Designing a nanobody against a BsuPI domain protein

The target is an intracellular proteinase inhibitor BsuPI domain-containing protein from Nitrososphaerota, possibly just one domain of it.

Target sequence: MTSPKMVSLTGHELTSLHVGQQIEVESIITNHATSQKKFTYMVQVLNNKGQVEYFEGLSASILPNQSFTVSQSWTPKESGQYTVQTFVWDGLLFPTPVTKVVQTQVTIE

The site spans strands bearing M42, F55, Q85, F87 and W89, along with loops that include N47 to V52 and L93 to P97. The binder is a nanobody, numbered sequentially along its chain.

Starting design: QVQLVESGGGLVQAGGSLRLSCAASGFTSSAAILAWYRQAPGKEREWVAAILVRLDDTKYADSVKGRFTISRDNAKNTVYLQMNSLKPEDTAVYYCYVLGRGEYWGQGTQVTVSA

A model of the two together, with the target as the first chain:
Amino acid sequence: MTSPKMVSLTGHELTSLHVGQQIEVESIITNHATSQKKFTYMVQVLNNKGQVEYFEGLSASILPNQSFTVSQSWTPKESGQYTVQTFVWDGLLFPTPVTKVVQTQVTIE
Amino acid sequence: QVQLVESGGGLVQAGGSLRLSCAASGFTSSAAILAWYRQAPGKEREWVAAILVRLDDTKYADSVKGRFTISRDNAKNTVYLQMNSLKPEDTAVYYCYVLGRGEYWGQGTQVTVSA
């Protein structure tokens, strides 16, 4: 799974992030297995106080040796620093139930 | 501060049962993953069971499926591992794991299963 990018609804990478903007948290997930796999793409966003402001999952299936671009839509309500965490639940990294968490810091203006 | 405190470990004969508890303090309903890991002497720490909180979905390592059950009590901020039909190979230090703002680990509780 690639590190998350902040993109617009049309898939263009955002150079700045603003309060009230609908931000797509986008990753690319690849099925390296020999069979079709179901997965859930999870996004968690924490504010600077460590409180969860966003936590949603998107479930899909990927054919063997295929990649899927996935995103979750987050609209921040306050300016500040946020931690965006992404991970995949189930199916893609046997024997564990979850991929290693990938996180990044973002600034909302 | 986030603290995880495991309890319920001990010595039990093969075929017996134990229930592990992990009391979390400094956490809210913000946790994403709740899990149990274990580490036998001289071995790497291995995953045992996990809950994806948002979907209330559970997963188990193949070696414990049908014998162990992970559960939680949100009101008490407590995660449980019910261990039935215990085997000597289940002997390990069991660690509570929480994914919230970061990754958090408990100090571990010893489970010893005698033949």

All structures and binding effects here are computed predictions, not measurements. Each variant changes the binder and is compared with the parent, the best design so far.

What does L99->V + G102->I do in CDR3? The variant is inferior by the score. In the parent, L99 packs against the target's F87 and V101, and G102 grazes its Q85. Valine may fall short, or isoleucine may crowd the loop, but the variant has no reliable pose to check.

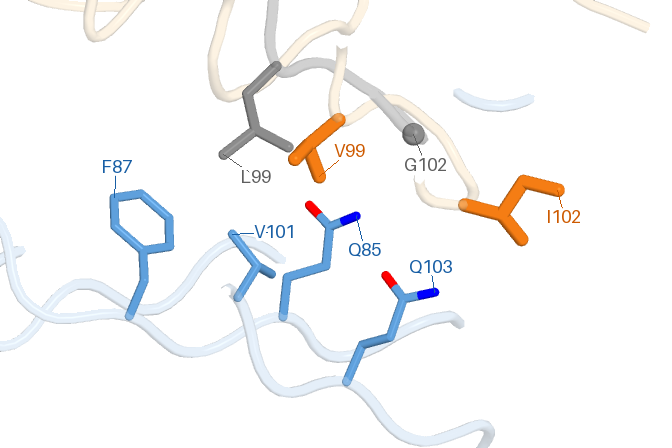
L99->V + G102->I near target Q85, F87 and V101, with old side chains gray, new ones orange and target residues blue. The close-ups each come from a single predicted structure, whose polar contacts are dashed; the description keeps to bonds found in a majority of the models.

How about L99->E + G102->E? This is far inferior by the score, and its placement is uncertain. Glutamate at 99 would bring a charge to the target's nonpolar F87 and V101, a plausible cost, though the second glutamate could also matter.

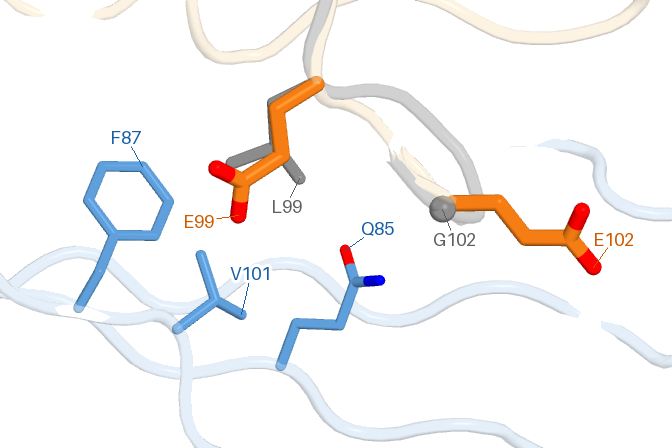
L99->E + G102->E overlaid on the parent's pose, near target Q85, F87 and V101.

What comes of I51->Y + G102->A? By the score, it is far inferior. I51 in CDR2 only brushes the target's W89, and G102 its Q85. With no dependable new pose, such faint contacts leave the drop unexplained.

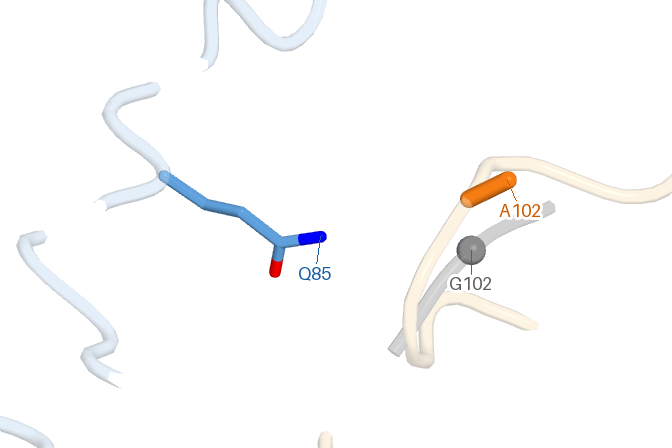
G102->A beside target Q85.

Where does A32->V + L52->T lead? To a far inferior score and no settled pose. A32 in CDR1 rests on the target's F55 and F87, while L52 in CDR2 lies against its M42, F87 and W89. Valine adds bulk and threonine is shorter and more polar, so either could disturb this hydrophobic patch.

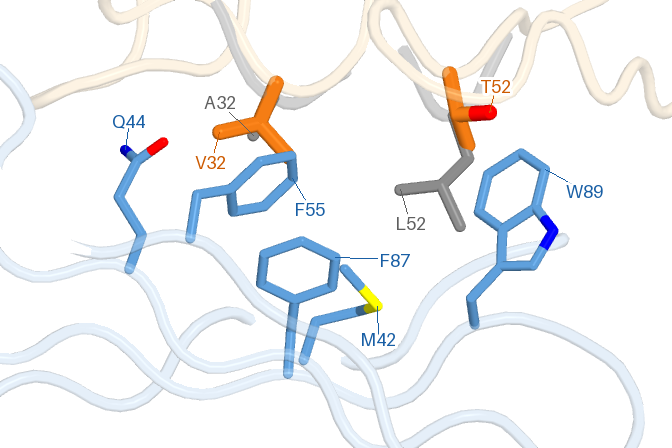
A32->V + L52->T overlaid on the parent's pose, near target M42, F55, F87 and W89.

How does K59->V + R101->Y fare? It too is far inferior by the score, with no trustworthy pose. K59 in CDR2 forms a salt bridge with the target's D90, which valine cannot make. R101 in CDR3 packs against the target's L46 and G50 and hydrogen-bonds to its N48 backbone, and a rigid ring may fit there poorly.

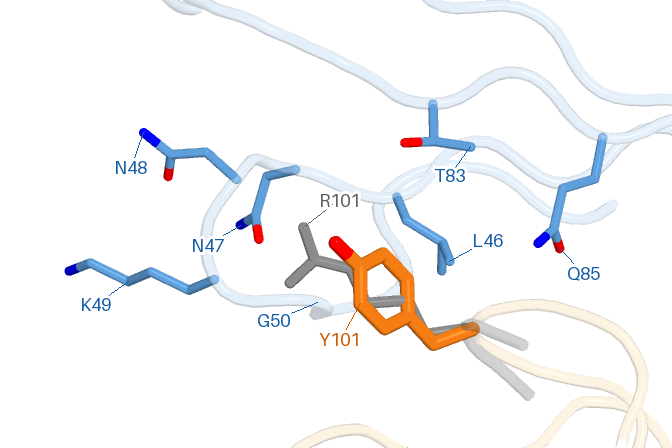
R101->Y near target L46, N48, G50 and Q85.

What happens with S30->V + L52->F? The score marks it far inferior. S30 in CDR1 lightly touches the target's Q44 and V52. Phenylalanine keeps position 52 hydrophobic but may be the wrong shape for the target's M42, F87 and W89. The pose is too uncertain to tell.

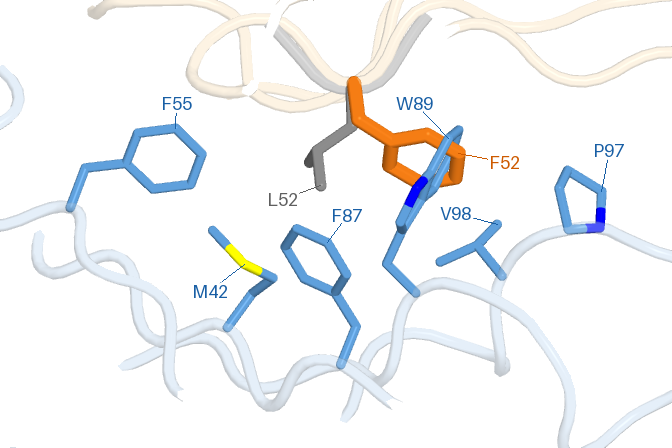
L52->F overlaid on the parent's pose, near target M42, F87 and W89.

And L55->G + R101->D? This variant is far inferior by the score and cannot be placed reliably. L55 in CDR2 has only a glancing contact with the target's T40. Aspartate at 101 reverses the charge and offers little nonpolar surface to the target's L46, which may contribute.

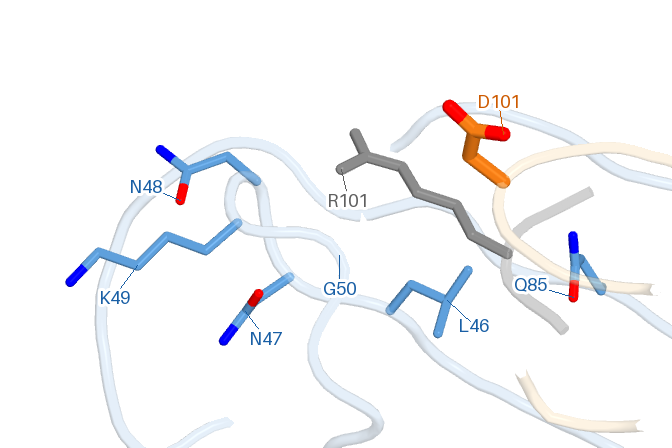
R101->D near target L46, N48 and G50.

What is the effect of A50->M + L99->F? The result is far inferior by the score, without a credible pose. A50 in CDR2 sits against the target's W89, and L99 against its F87 and V101. Both replacements are larger, so crowding is a possible cause.

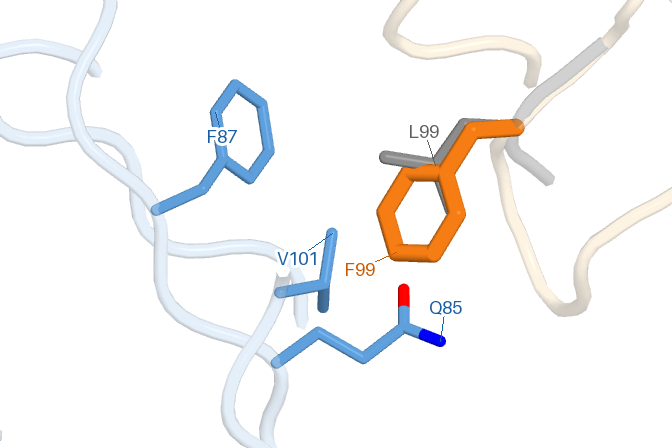
L99->F overlaid on the parent's pose, near target Q85, F87 and V101.

How does S30->I + L52->V compare? It is far inferior by the score, and the pose is unresolved. Valine shortens the side chain facing the target's M42, F87 and W89. Threonine, phenylalanine and valine all appear in inferior variants, suggesting that leucine's shape suits 52, although none is tested alone.

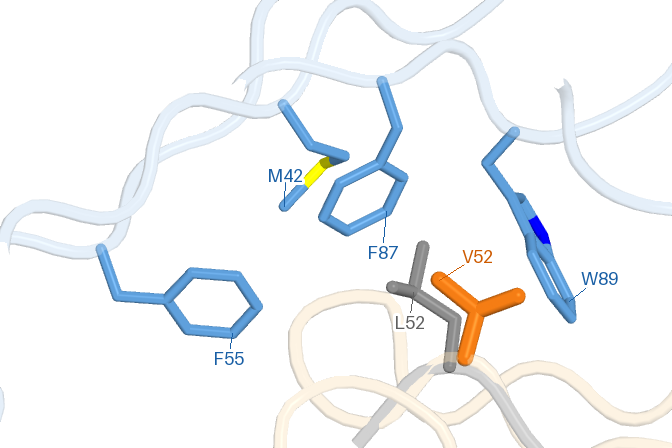
L52->V overlaid on the parent's pose, near target M42, F87 and W89.

What follows from S30->D + G102->F? An inferior score, with no clear pose. Both original residues sit at the fringe, S30 by the target's Q44 and V52 and G102 by its Q85. These contacts do not account for the result.

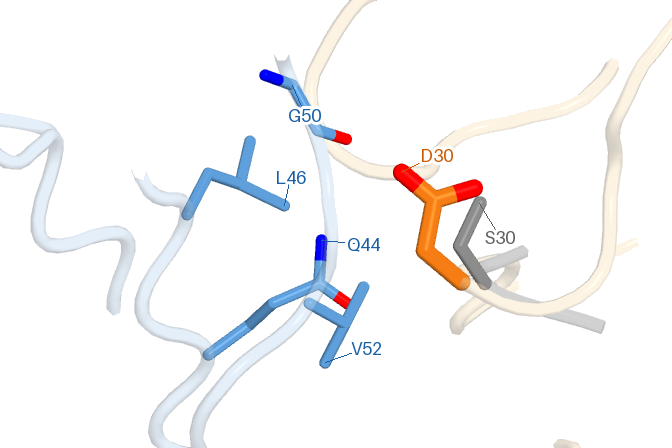
S30->D overlaid on the parent's pose, near target Q44, G50 and V52.

What about A32->S + D57->P? By the score, the pair is inferior, and its placement is doubtful. Serine brings a hydroxyl toward the target's F55 and F87. Proline removes the CDR2 aspartate that hydrogen-bonds to the target's W89, and it also constrains the backbone. Either could be responsible.

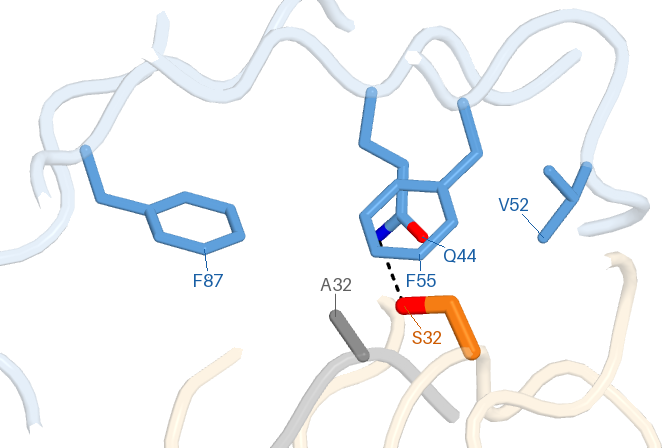
A32->S near target Q44, F55 and F87.

What does R54->G + R101->L bring? It is far superior by the score and becomes the parent. In CDR2, G54 gives up arginine's salt bridge with the target's E56 and hydrogen bond to its F55 backbone, and merely skims its V52 and F55. L101 keeps the packing against the target's L46 and G50. It loses the bond to the target's N48, and its backbone now bonds to the target's Q103 instead of Q85.

The whole pose shifts. The binder's S30 gains a backbone-to-backbone hydrogen bond with the target's K49 and packs against its G50, while the binder's L99 adds contact with the target's Q85. The binder's A32, W47 and A50 lose their packing against the target's F87, P97 and W89, respectively. Leucine plausibly suits the nonpolar L46, and glycine may let the nanobody resettle, but their effects cannot be separated.

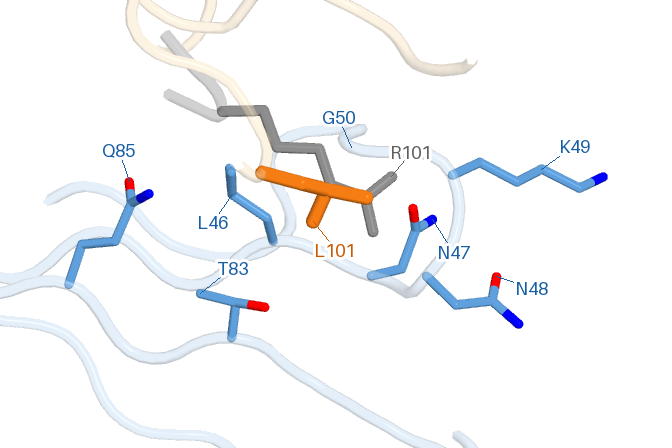
R101->L near target L46, N48, G50 and Q85.

From this parent, how does G54->P + G100->R do? It is far inferior by the score, with no convincing pose. G54 hardly meets the target, while the backbone of G100 in CDR3 now hydrogen-bonds to the target's Q85. Proline may restrict CDR2, or arginine may be too large at 100.

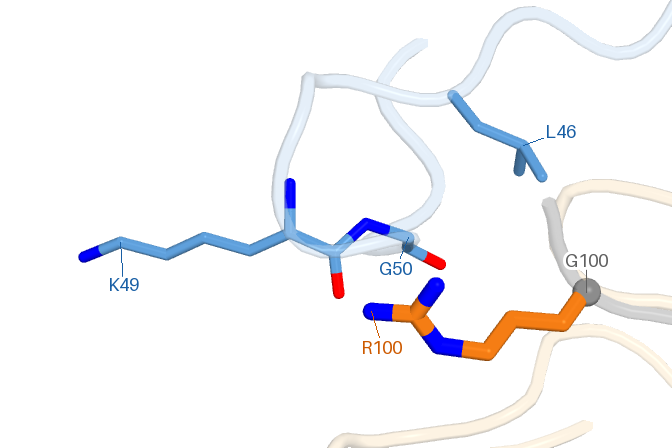
G100->R overlaid on the parent's pose, near target L46, K49 and G50.

What is the outcome of I33->L + A50->P? The score puts it far below the parent, and the pose is uncertain. I33 in CDR1 packs against the target's F55, F87 and W89, while A50 now just reaches its P95. Leucine's different branching may spoil the aromatic fit, or proline may distort the binder's backbone.

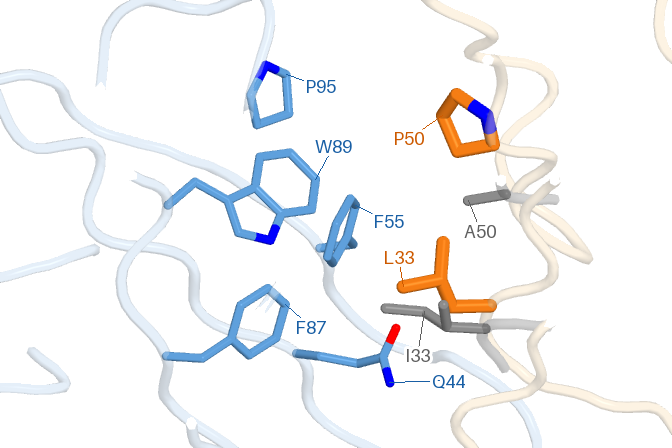
I33->L + A50->P near target F55, F87, W89 and P95.

What does L55->W + G100->S yield? A variant superior by the score, so both changes carry forward. Where L55 packs only against the target's F55, W55 spans its M42, F55 and W89 and hydrogen-bonds to the F55 backbone. S100 retains the backbone bond to the target's Q85, and framework Y37 gains a bond to the target's P95 backbone. The broad indole ring, with its hydrogen-bond donor, is a plausible source of the gain, though serine may share in it.

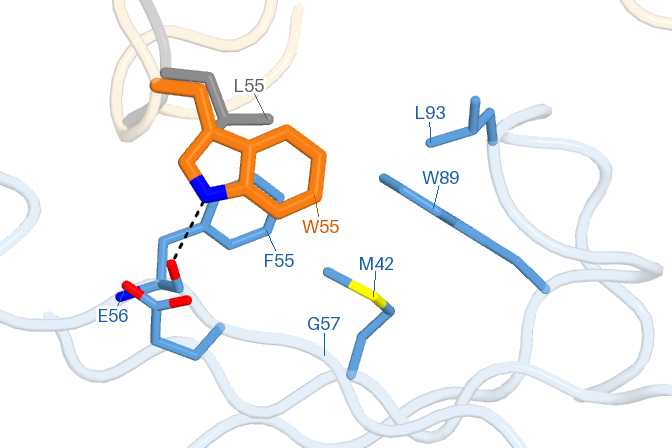
L55->W near target M42, F55 and W89.

How does S30->N + L101->H turn out? Far inferior by the score, with no firm pose. In the parent, S30 bonds to the target's K49 backbone and nestles against its G50 and Q51, while L101 covers its L46 and G50. Both changes put larger, polar groups against this loop, where either may fit poorly.

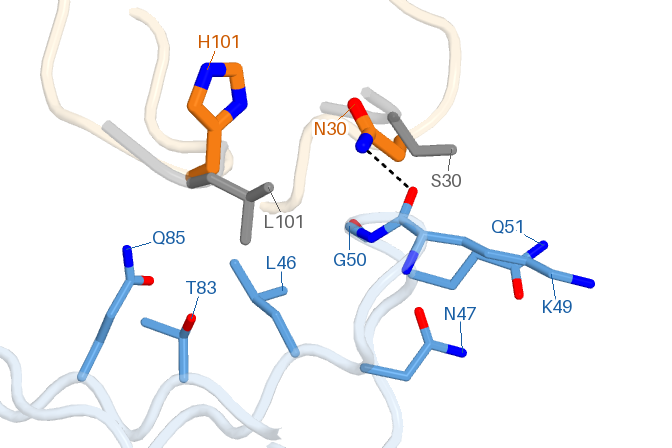
S30->N + L101->H near target L46, K49, G50 and Q51.

Which design is best overall? The one carrying R54->G + L55->W + G100->S + R101->L. It is far superior to the start by the score, and its predicted interface is moderately confident.

Final design: QVQLVESGGGLVQAGGSLRLSCAASGFTSSAAILAWYRQAPGKEREWVAAILVGWDDTKYADSVKGRFTISRDNAKNTVYLQMNSLKPEDTAVYYCYVLSLGEYWGQGTQVTVSA

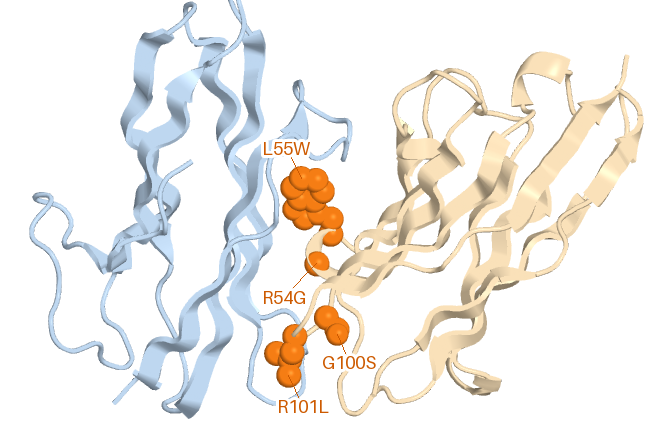
The final complex, with the target pale blue, the binder pale orange and side chains that differ from the start as orange spheres.

What does this target want from a binder? The predictions favor hydrophobic side chains of well-matched shape over its exposed strands: binder I33 on the target's F55 and F87, L52 on W89, W55 across M42, F55 and W89, and L99 on Q85, F87 and V101. They also favor leucine at binder position 101, against the target's L46 and G50.

Around this core, the favored design has glycine at 54 and serines at 30 and 100. The backbones of binder residues 30, 100 and 101 bond to the target's K49, Q85 and Q103, respectively, while binder Y37, W47, A50 and K59 meet the target's P95.

The predictions disfavor variants that resize 52 or 99, enlarge 30, replace G102, put tyrosine, aspartate or histidine at 101 or arginine at 100, or introduce proline at 50, 54 or 57. Because every change comes in a pair, these preferences for individual positions remain inferences.